A nanobody against Immunity protein 10

The surface this binder covers on Immunity protein 10, from Spirosomataceae, is a set of beta strands and their bordering loops. The strands mix hydrophobic and polar side chains, and the loops are largely acidic.

Target sequence: MKFSASAVNISKDENDILMIGFLEDENYDNYVVIQFSNDFEEQDKSFNWSKYYLELSKLGGCYSCIDTIILTKKHFEISLNDYGKKVLNYDKISISYDISLEEFTKLQKYINIIFKDEEKIVLKSL

Starting nanobody: QVQLQESGGGLVQPGGSLRLSCAASGTSVDRFIMGWYRQAPGKERELVASIFGSGRTRYAESVEGRFTISRDNVKNTLYLQMNSLKPEDTAMYYCRDWFYDSWGQGTQVTVSS

Structure prediction before any mutation:
Amino acid sequence: MKFSASAVNISKDENDILMIGFLEDENYDNYVVIQFSNDFEEQDKSFNWSKYYLELSKLGGCYSCIDTIILTKKHFEISLNDYGKKVLNYDKISISYDISLEEFTKLQKYINIIFKDEEKIVLKSL
Amino acid sequence: QVQLQESGGGLVQPGGSLRLSCAASGTSVDRFIMGWYRQAPGKERELVASIFGSGRTRYAESVEGRFTISRDNVKNTLYLQMNSLKPEDTAMYYCRDWFYDSWGQGTQVTVSS
Repeated sequence: MKFSASAVNISKDENDILMIGFLEDENYDNYVVIQFSNDFEEQDKSFNWSKYYLELSKLGGCYSCIDTIILTKKHFEISLNDYGKKVLNYDKISISYDISLEEFTKLQKYINIIFKDEEKIVLKSL
Repeated sequence: QVQLQESGGGLVQPGGSLRLSCAASGTSVDRFIMGWYRQAPGKERELVASIFGSGRTRYAESVEGRFTISRDNVKNTLYLQMNSLKPEDTAMYYCRDWFYDSWGQGTQVTVSS
């Protein structure tokens, strides 16, 4: 999957749910969302085994299905692991964007939060 | 431009039911993330339920099992079915298009004896 994003949303709510979204402008045919839930139930703690959900448009989504992320000021690339490839029937998602330095700094911050404990996730600046 | 209009709020007794509607224009309710939020007096606005373009739904813990988010793609309308209503569900309810951060004007739900 490959597209240029015309809309980007990077947000966190009061429950520390982080969402990163990229939307193709034309006909809204393509979008990508990563949702991160730091879903600690303070009272009945099982650690959440899956910390993020990836959705690819109407095709569906998967939990903990990313192998590699490459992030630059103009480009965001997601390579799926074997589970993600099987569920979503894609190997790679490539998104181009033209975002401000402020938006890019926020994107970097949230990607680092979501994937800081993932051994297989590789972040690259630039 | 995205425009969202909520309706269906009102006064209801505890244990009652209401169905909220959100008519959308300038966006499609089935293409990306739509959600219902609520704000009680003196509290921050909170997520109640969301539905993704894939049809996947999410619910706040406080409403799971009682509320159901759905959509009608022909009418381009988002719904929130609220059953077993409690006084703590009293709030202004808003629908939202997450990508464009567009909000409706809200509809009041009041649950009291």

Numbering runs sequentially along each chain, with no antibody scheme. All structures and binding effects here are model predictions, and experiments might show something different. Each design is made from, and compared with, the best so far, called the incumbent.

The first design changes Phe32 to Ile in the binder's CDR1, where the ring rests against the target's Leu23, Tyr28 and Tyr31. The predicted verdict is an improved binder, and it becomes the incumbent. Ile only grazes target Tyr28, and binder Asp30 stops packing against target Lys58. These losses do not explain the gain, but they suggest the ring is dispensable.

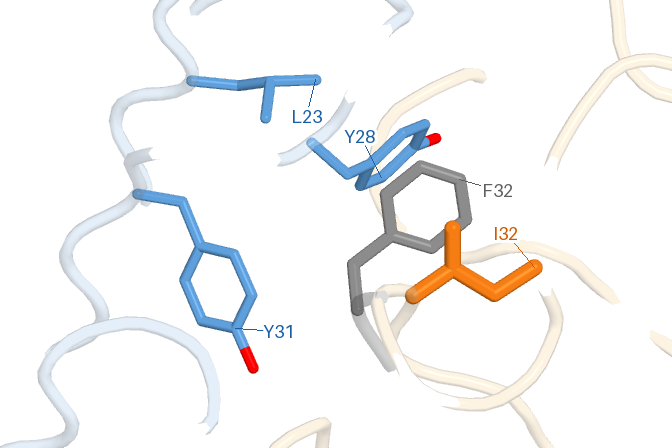
Phe32 to Ile near target Leu23, Tyr28 and Tyr31, with the old side chain gray, the new one orange and target residues blue. Only one of the repeated predictions is pictured each time, with dashes for its possible hydrogen bonds; some don't hold up in repeat predictions, and the text doesn't count them.

Next comes Ile33 to Gly, in a CDR1 residue that lies against target Val33. Computed against the incumbent, the outcome is strongly negative for binding. The model cannot place this variant reliably. Removing the side chain probably empties a hydrophobic spot and may loosen the loop.

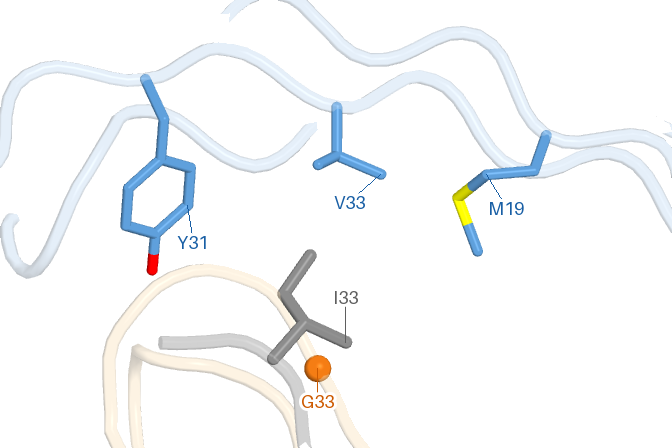
Ile33 to Gly near target Met19, Tyr31 and Val33.

In CDR3, Phe99 to Tyr adds a hydroxyl to a ring nestled among the target's Gly21, Phe22, Leu23, Tyr31 and Val33. Predicted binding deteriorates. No dependable pose emerges, but this mostly nonpolar patch may lack room or a partner for the hydroxyl.

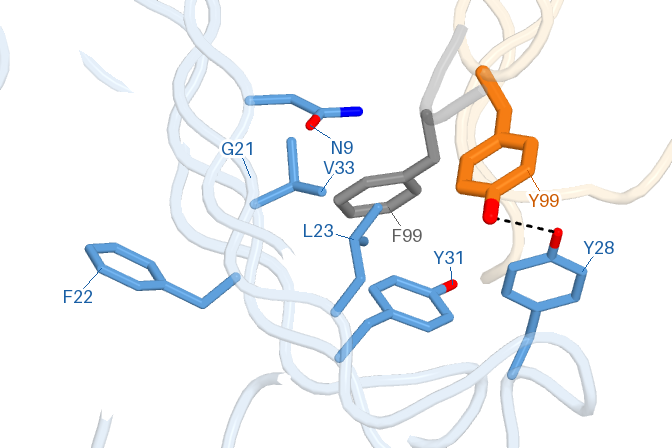
Phe99 to Tyr beside target Gly21, Phe22, Leu23, Tyr31 and Val33.

Phe99 to Val puts a small, branched side chain on the same patch. The modelled grip loosens. The binder shifts, leaving Val against target Leu23 and Tyr28, and the backbone hydrogen bond to target Asn9 passes from binder Trp98 to Val99. Val seems too short to span the patch.

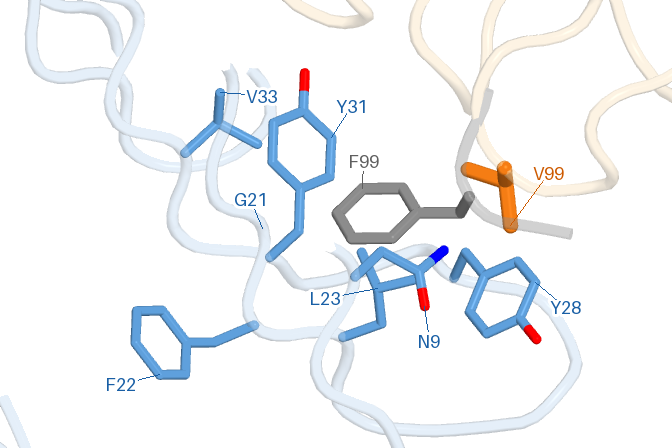
Phe99 to Val among target Asn9, Leu23, Tyr28 and Val33.

Arg31 to Gly removes a CDR1 side chain that hydrogen bonds to the target's Asn27 backbone, leans on Tyr28 and forms a salt bridge with Asp29, while lying near the like-charged Lys58. The variant shows improved predicted binding and becomes the incumbent. Gly only brushes the target. Binder Tyr100 gains contact with target Glu26, while binder Trp98 loses its hydrogen bond to target Ser11. Relief of charge repulsion, or a freer backbone, may outweigh the lost bonds.

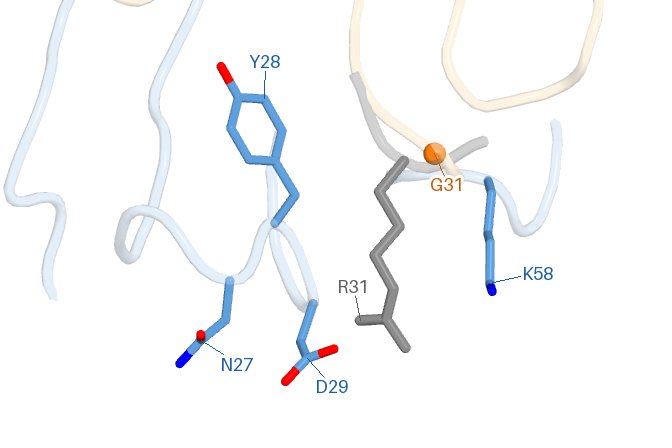
Arg31 to Gly near target Asn27, Tyr28, Asp29 and Lys58.

In CDR2, Arg56 to Phe replaces a residue that hydrogen bonds to the target's Gln35 and Tyr63 and lies along Tyr53. The prediction is an impaired binder. Phe keeps the Tyr53 contact but cannot make those bonds, and the backbone bond from binder Leu47 to target Glu14 also goes. Packing alone appears insufficient here.

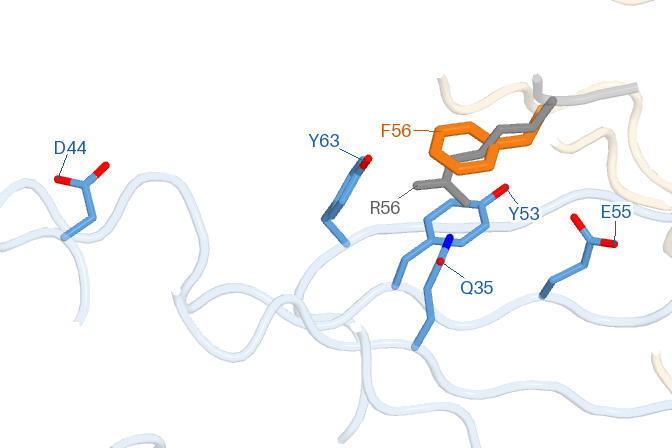
Arg56 to Phe near target Gln35, Tyr53 and Tyr63.

Also in CDR2, Arg58 to Asn alters the salt-bridge partner of target Glu41. The computed outcome is flat for binding, so the incumbent stays. Asn just reaches target Gln35, and binder Phe52 gains contact with target Tyr53. Either that compensates or the bridge contributes little, as is common for pairs exposed to water.

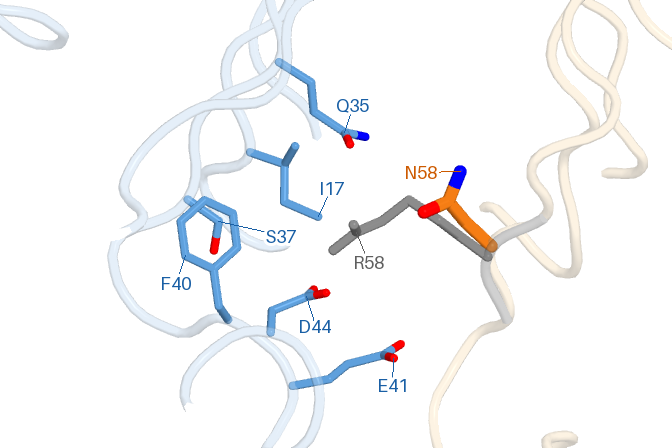
Arg58 to Asn near target Gln35 and Glu41.

Back in CDR1, Ile32 to Arg changes a residue now resting against target Tyr28. Predicted binding improves, making this the incumbent. Arg keeps that contact and hydrogen bonds to the backbone of target Glu26, while binder Thr27 loses its bond to that backbone. Arg plausibly suits this acidic loop because its long stem can lie against the ring while its positive tip donates a hydrogen bond.

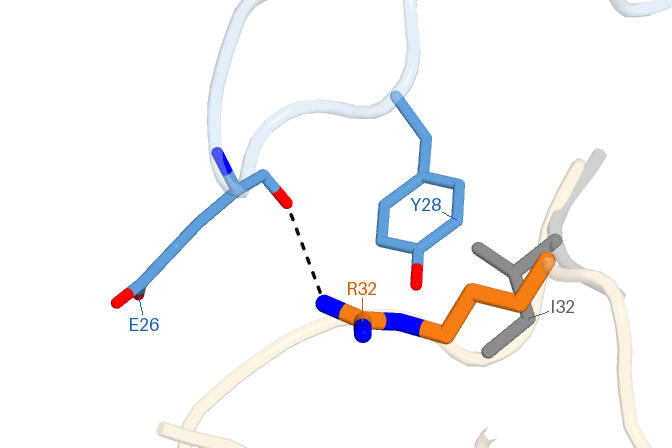
Ile32 to Arg beside target Glu26 and Tyr28.

Val29 to Ile enlarges a CDR1 residue with no lasting target contact. The modelled grip neither tightens nor loosens, and Val stays. Ile makes no lasting contact either, which probably explains the indifference.

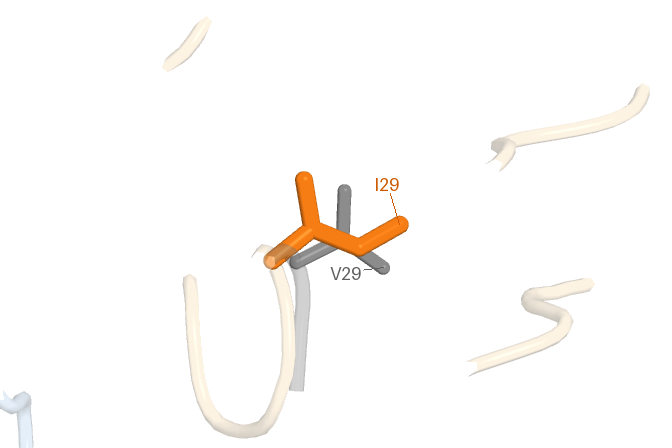
Val29 to Ile, with no target residue close enough to draw.

Arg58 to Asn returns, now with Arg32 in place and Arg58 still paired with target Glu41. The variant shows essentially unchanged predicted binding and is not kept. Asn again skims target Gln35, and binder Tyr59 loses its backbone bond to target Gln43. The repeat supports the idea that this salt bridge is optional.

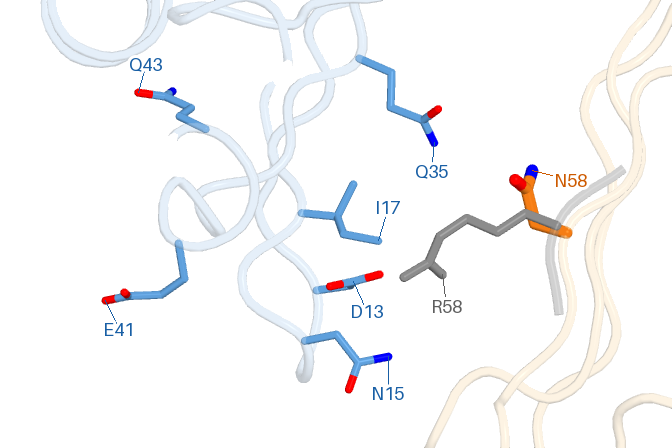
Arg58 to Asn near target Gln35, Glu41 and Gln43.

Arg32 to Gly removes the side chain that meets the target's Tyr28 and Glu26 backbone. The predicted verdict is a weaker binder. Gly has only glancing contacts. Binder Thr27 and Trp98 gain interactions, while Ile33, Arg58 and Tyr59 lose some. Although Ile does better here than Phe, having no side chain seems to give up a useful hold on the target loop.

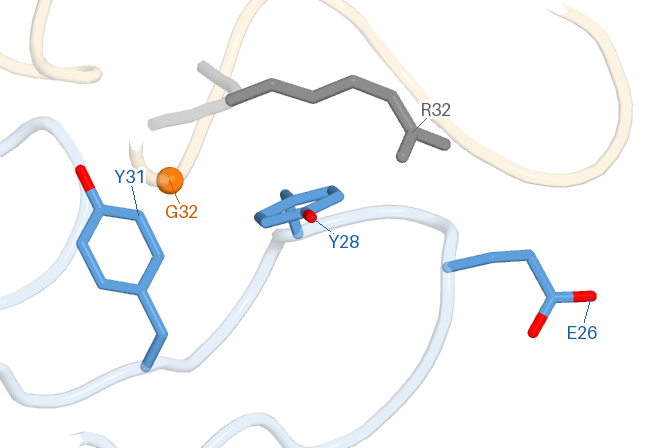
Arg32 to Gly near target Glu26, Tyr28 and Tyr31.

Arg56 to Ser shortens a residue that touches the target's Gln35, Tyr53 and Tyr63 and, in this incumbent, forms a salt bridge with Asp44. The computed outcome is negative for binding. Ser hydrogen bonds to Tyr53 but reaches none of the others, and binder Glu44 comes close to the like-charged target Glu14. Taken with the Phe result, this suggests the position needs both length and a polar, probably positive, tip.

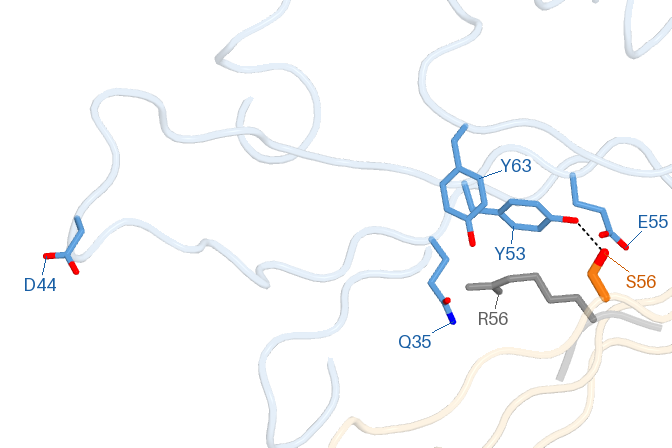
Arg56 to Ser near target Gln35, Asp44, Tyr53 and Tyr63.

Phe99 to Trp enlarges the CDR3 ring, whose patch on the target now includes Tyr28. Predicted binding deteriorates sharply. Trp touches the same residues, but contacts rearrange elsewhere: binder Arg32 leaves the target's Glu26 backbone for Tyr28, and binder Ile33 loses target Tyr31. The larger ring may displace its neighbours. With Tyr and Val also faring worse, the patch appears closely matched to Phe.

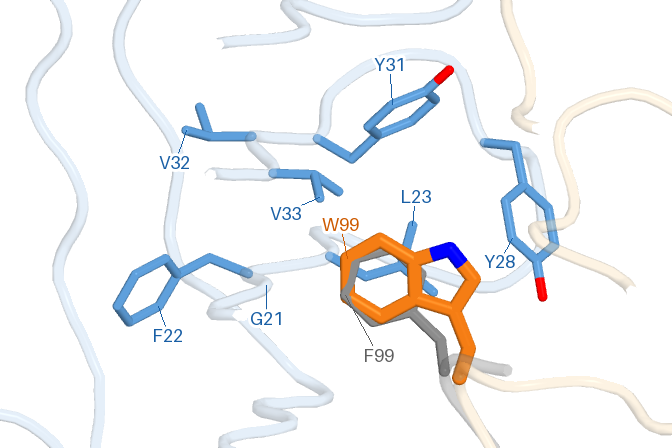
Phe99 to Trp among target Gly21, Phe22, Leu23, Tyr28, Tyr31 and Val33.

Ile33 to Tyr introduces a ring where Ile meets the target's Tyr31 and Val33. The modelled grip loosens greatly. Tyr contacts target Met19 instead, binder Phe52 loses its own Met19 contact, and binder Gly53 loses its backbone bond to target Glu55. Since Gly also does badly at position 33, the site probably needs a medium-sized hydrophobic group.

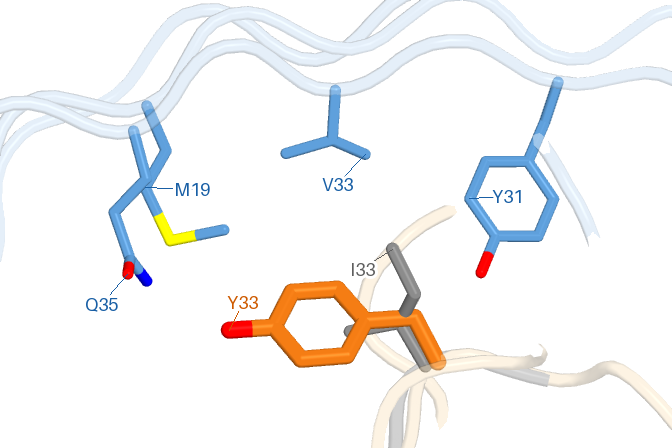
Ile33 to Tyr near target Met19, Tyr31 and Val33.

Gly53 to Leu adds a side chain where the CDR2 backbone hydrogen bonds to the target's Tyr31 and Glu55. The variant shows greatly reduced predicted binding. Leu rests against Tyr31, but those bonds vanish, and binder Phe52 loses contact with Glu55. The added bulk likely keeps the backbone from approaching closely enough.

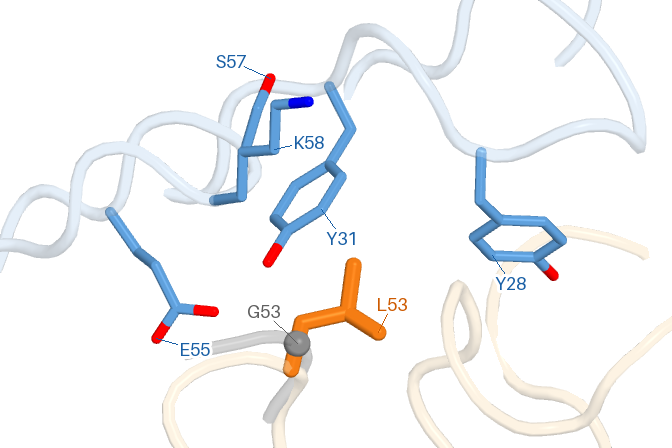
Gly53 to Leu beside target Tyr31 and Glu55.

In CDR3, Tyr100 to Arg replaces a ring that touches the target's Ala7, Leu23, Glu26 and Tyr28 and hydrogen bonds to the Glu26 backbone. The prediction is an impaired binder. Arg forms a salt bridge with Glu26 but gives up the other residues. A charge pair apparently cannot replace the ring's broad packing.

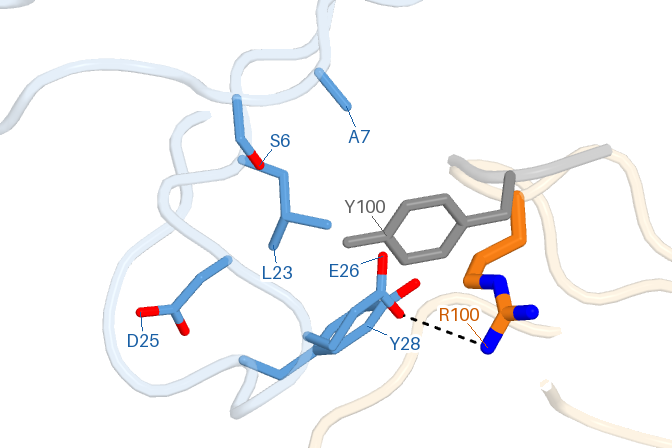
Tyr100 to Arg near target Ala7, Leu23, Glu26 and Tyr28.

The best design overall carries Arg31 to Gly and Phe32 to Arg, the latter reached by way of Ile. It is predicted to bind far better than the starting nanobody, with moderate confidence in the modelled interface.

Final sequence: QVQLQESGGGLVQPGGSLRLSCAASGTSVDGRIMGWYRQAPGKERELVASIFGSGRTRYAESVEGRFTISRDNVKNTLYLQMNSLKPEDTAMYYCRDWFYDSWGQGTQVTVSS

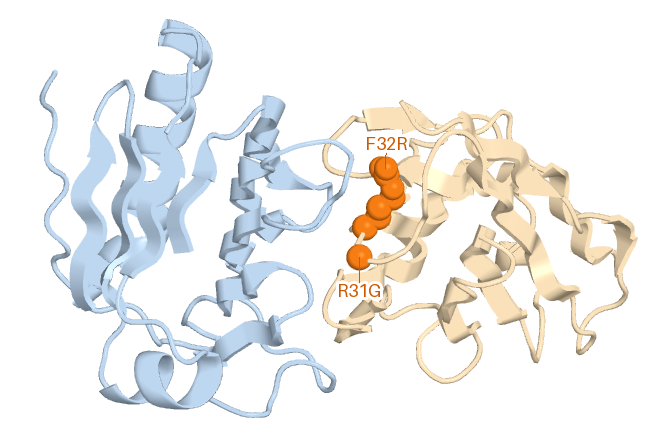
The final complex, with the target pale blue, the binder pale orange and side chains that differ from the start as orange spheres.

On the target's hydrophobic patch around Leu23, Tyr31 and Val33, the predictions favor a close fit from the binder's Phe99 and Ile33, with the ring of Tyr100 alongside. They favor Gly at binder position 53, where the backbone meets the target, and Arg at 56, reaching the target's Gln35, Asp44 and Tyr63. Beside the target's Glu26 and Tyr28 loop, they favor Gly at binder position 31 and Arg at 32. The binder's Phe52, Ser54 and Trp98 also make extensive contacts but are untested, while positions 29 and 58 tolerate the mutations tried.

The predictions argue against changing side-chain size at binder positions 33 and 99, adding bulk at 53, removing the long polar side chains at 32 and 56, and trading the ring at 100 for a charge. Acidic as this target is, a salt bridge alone is a poor guide to what the model prefers.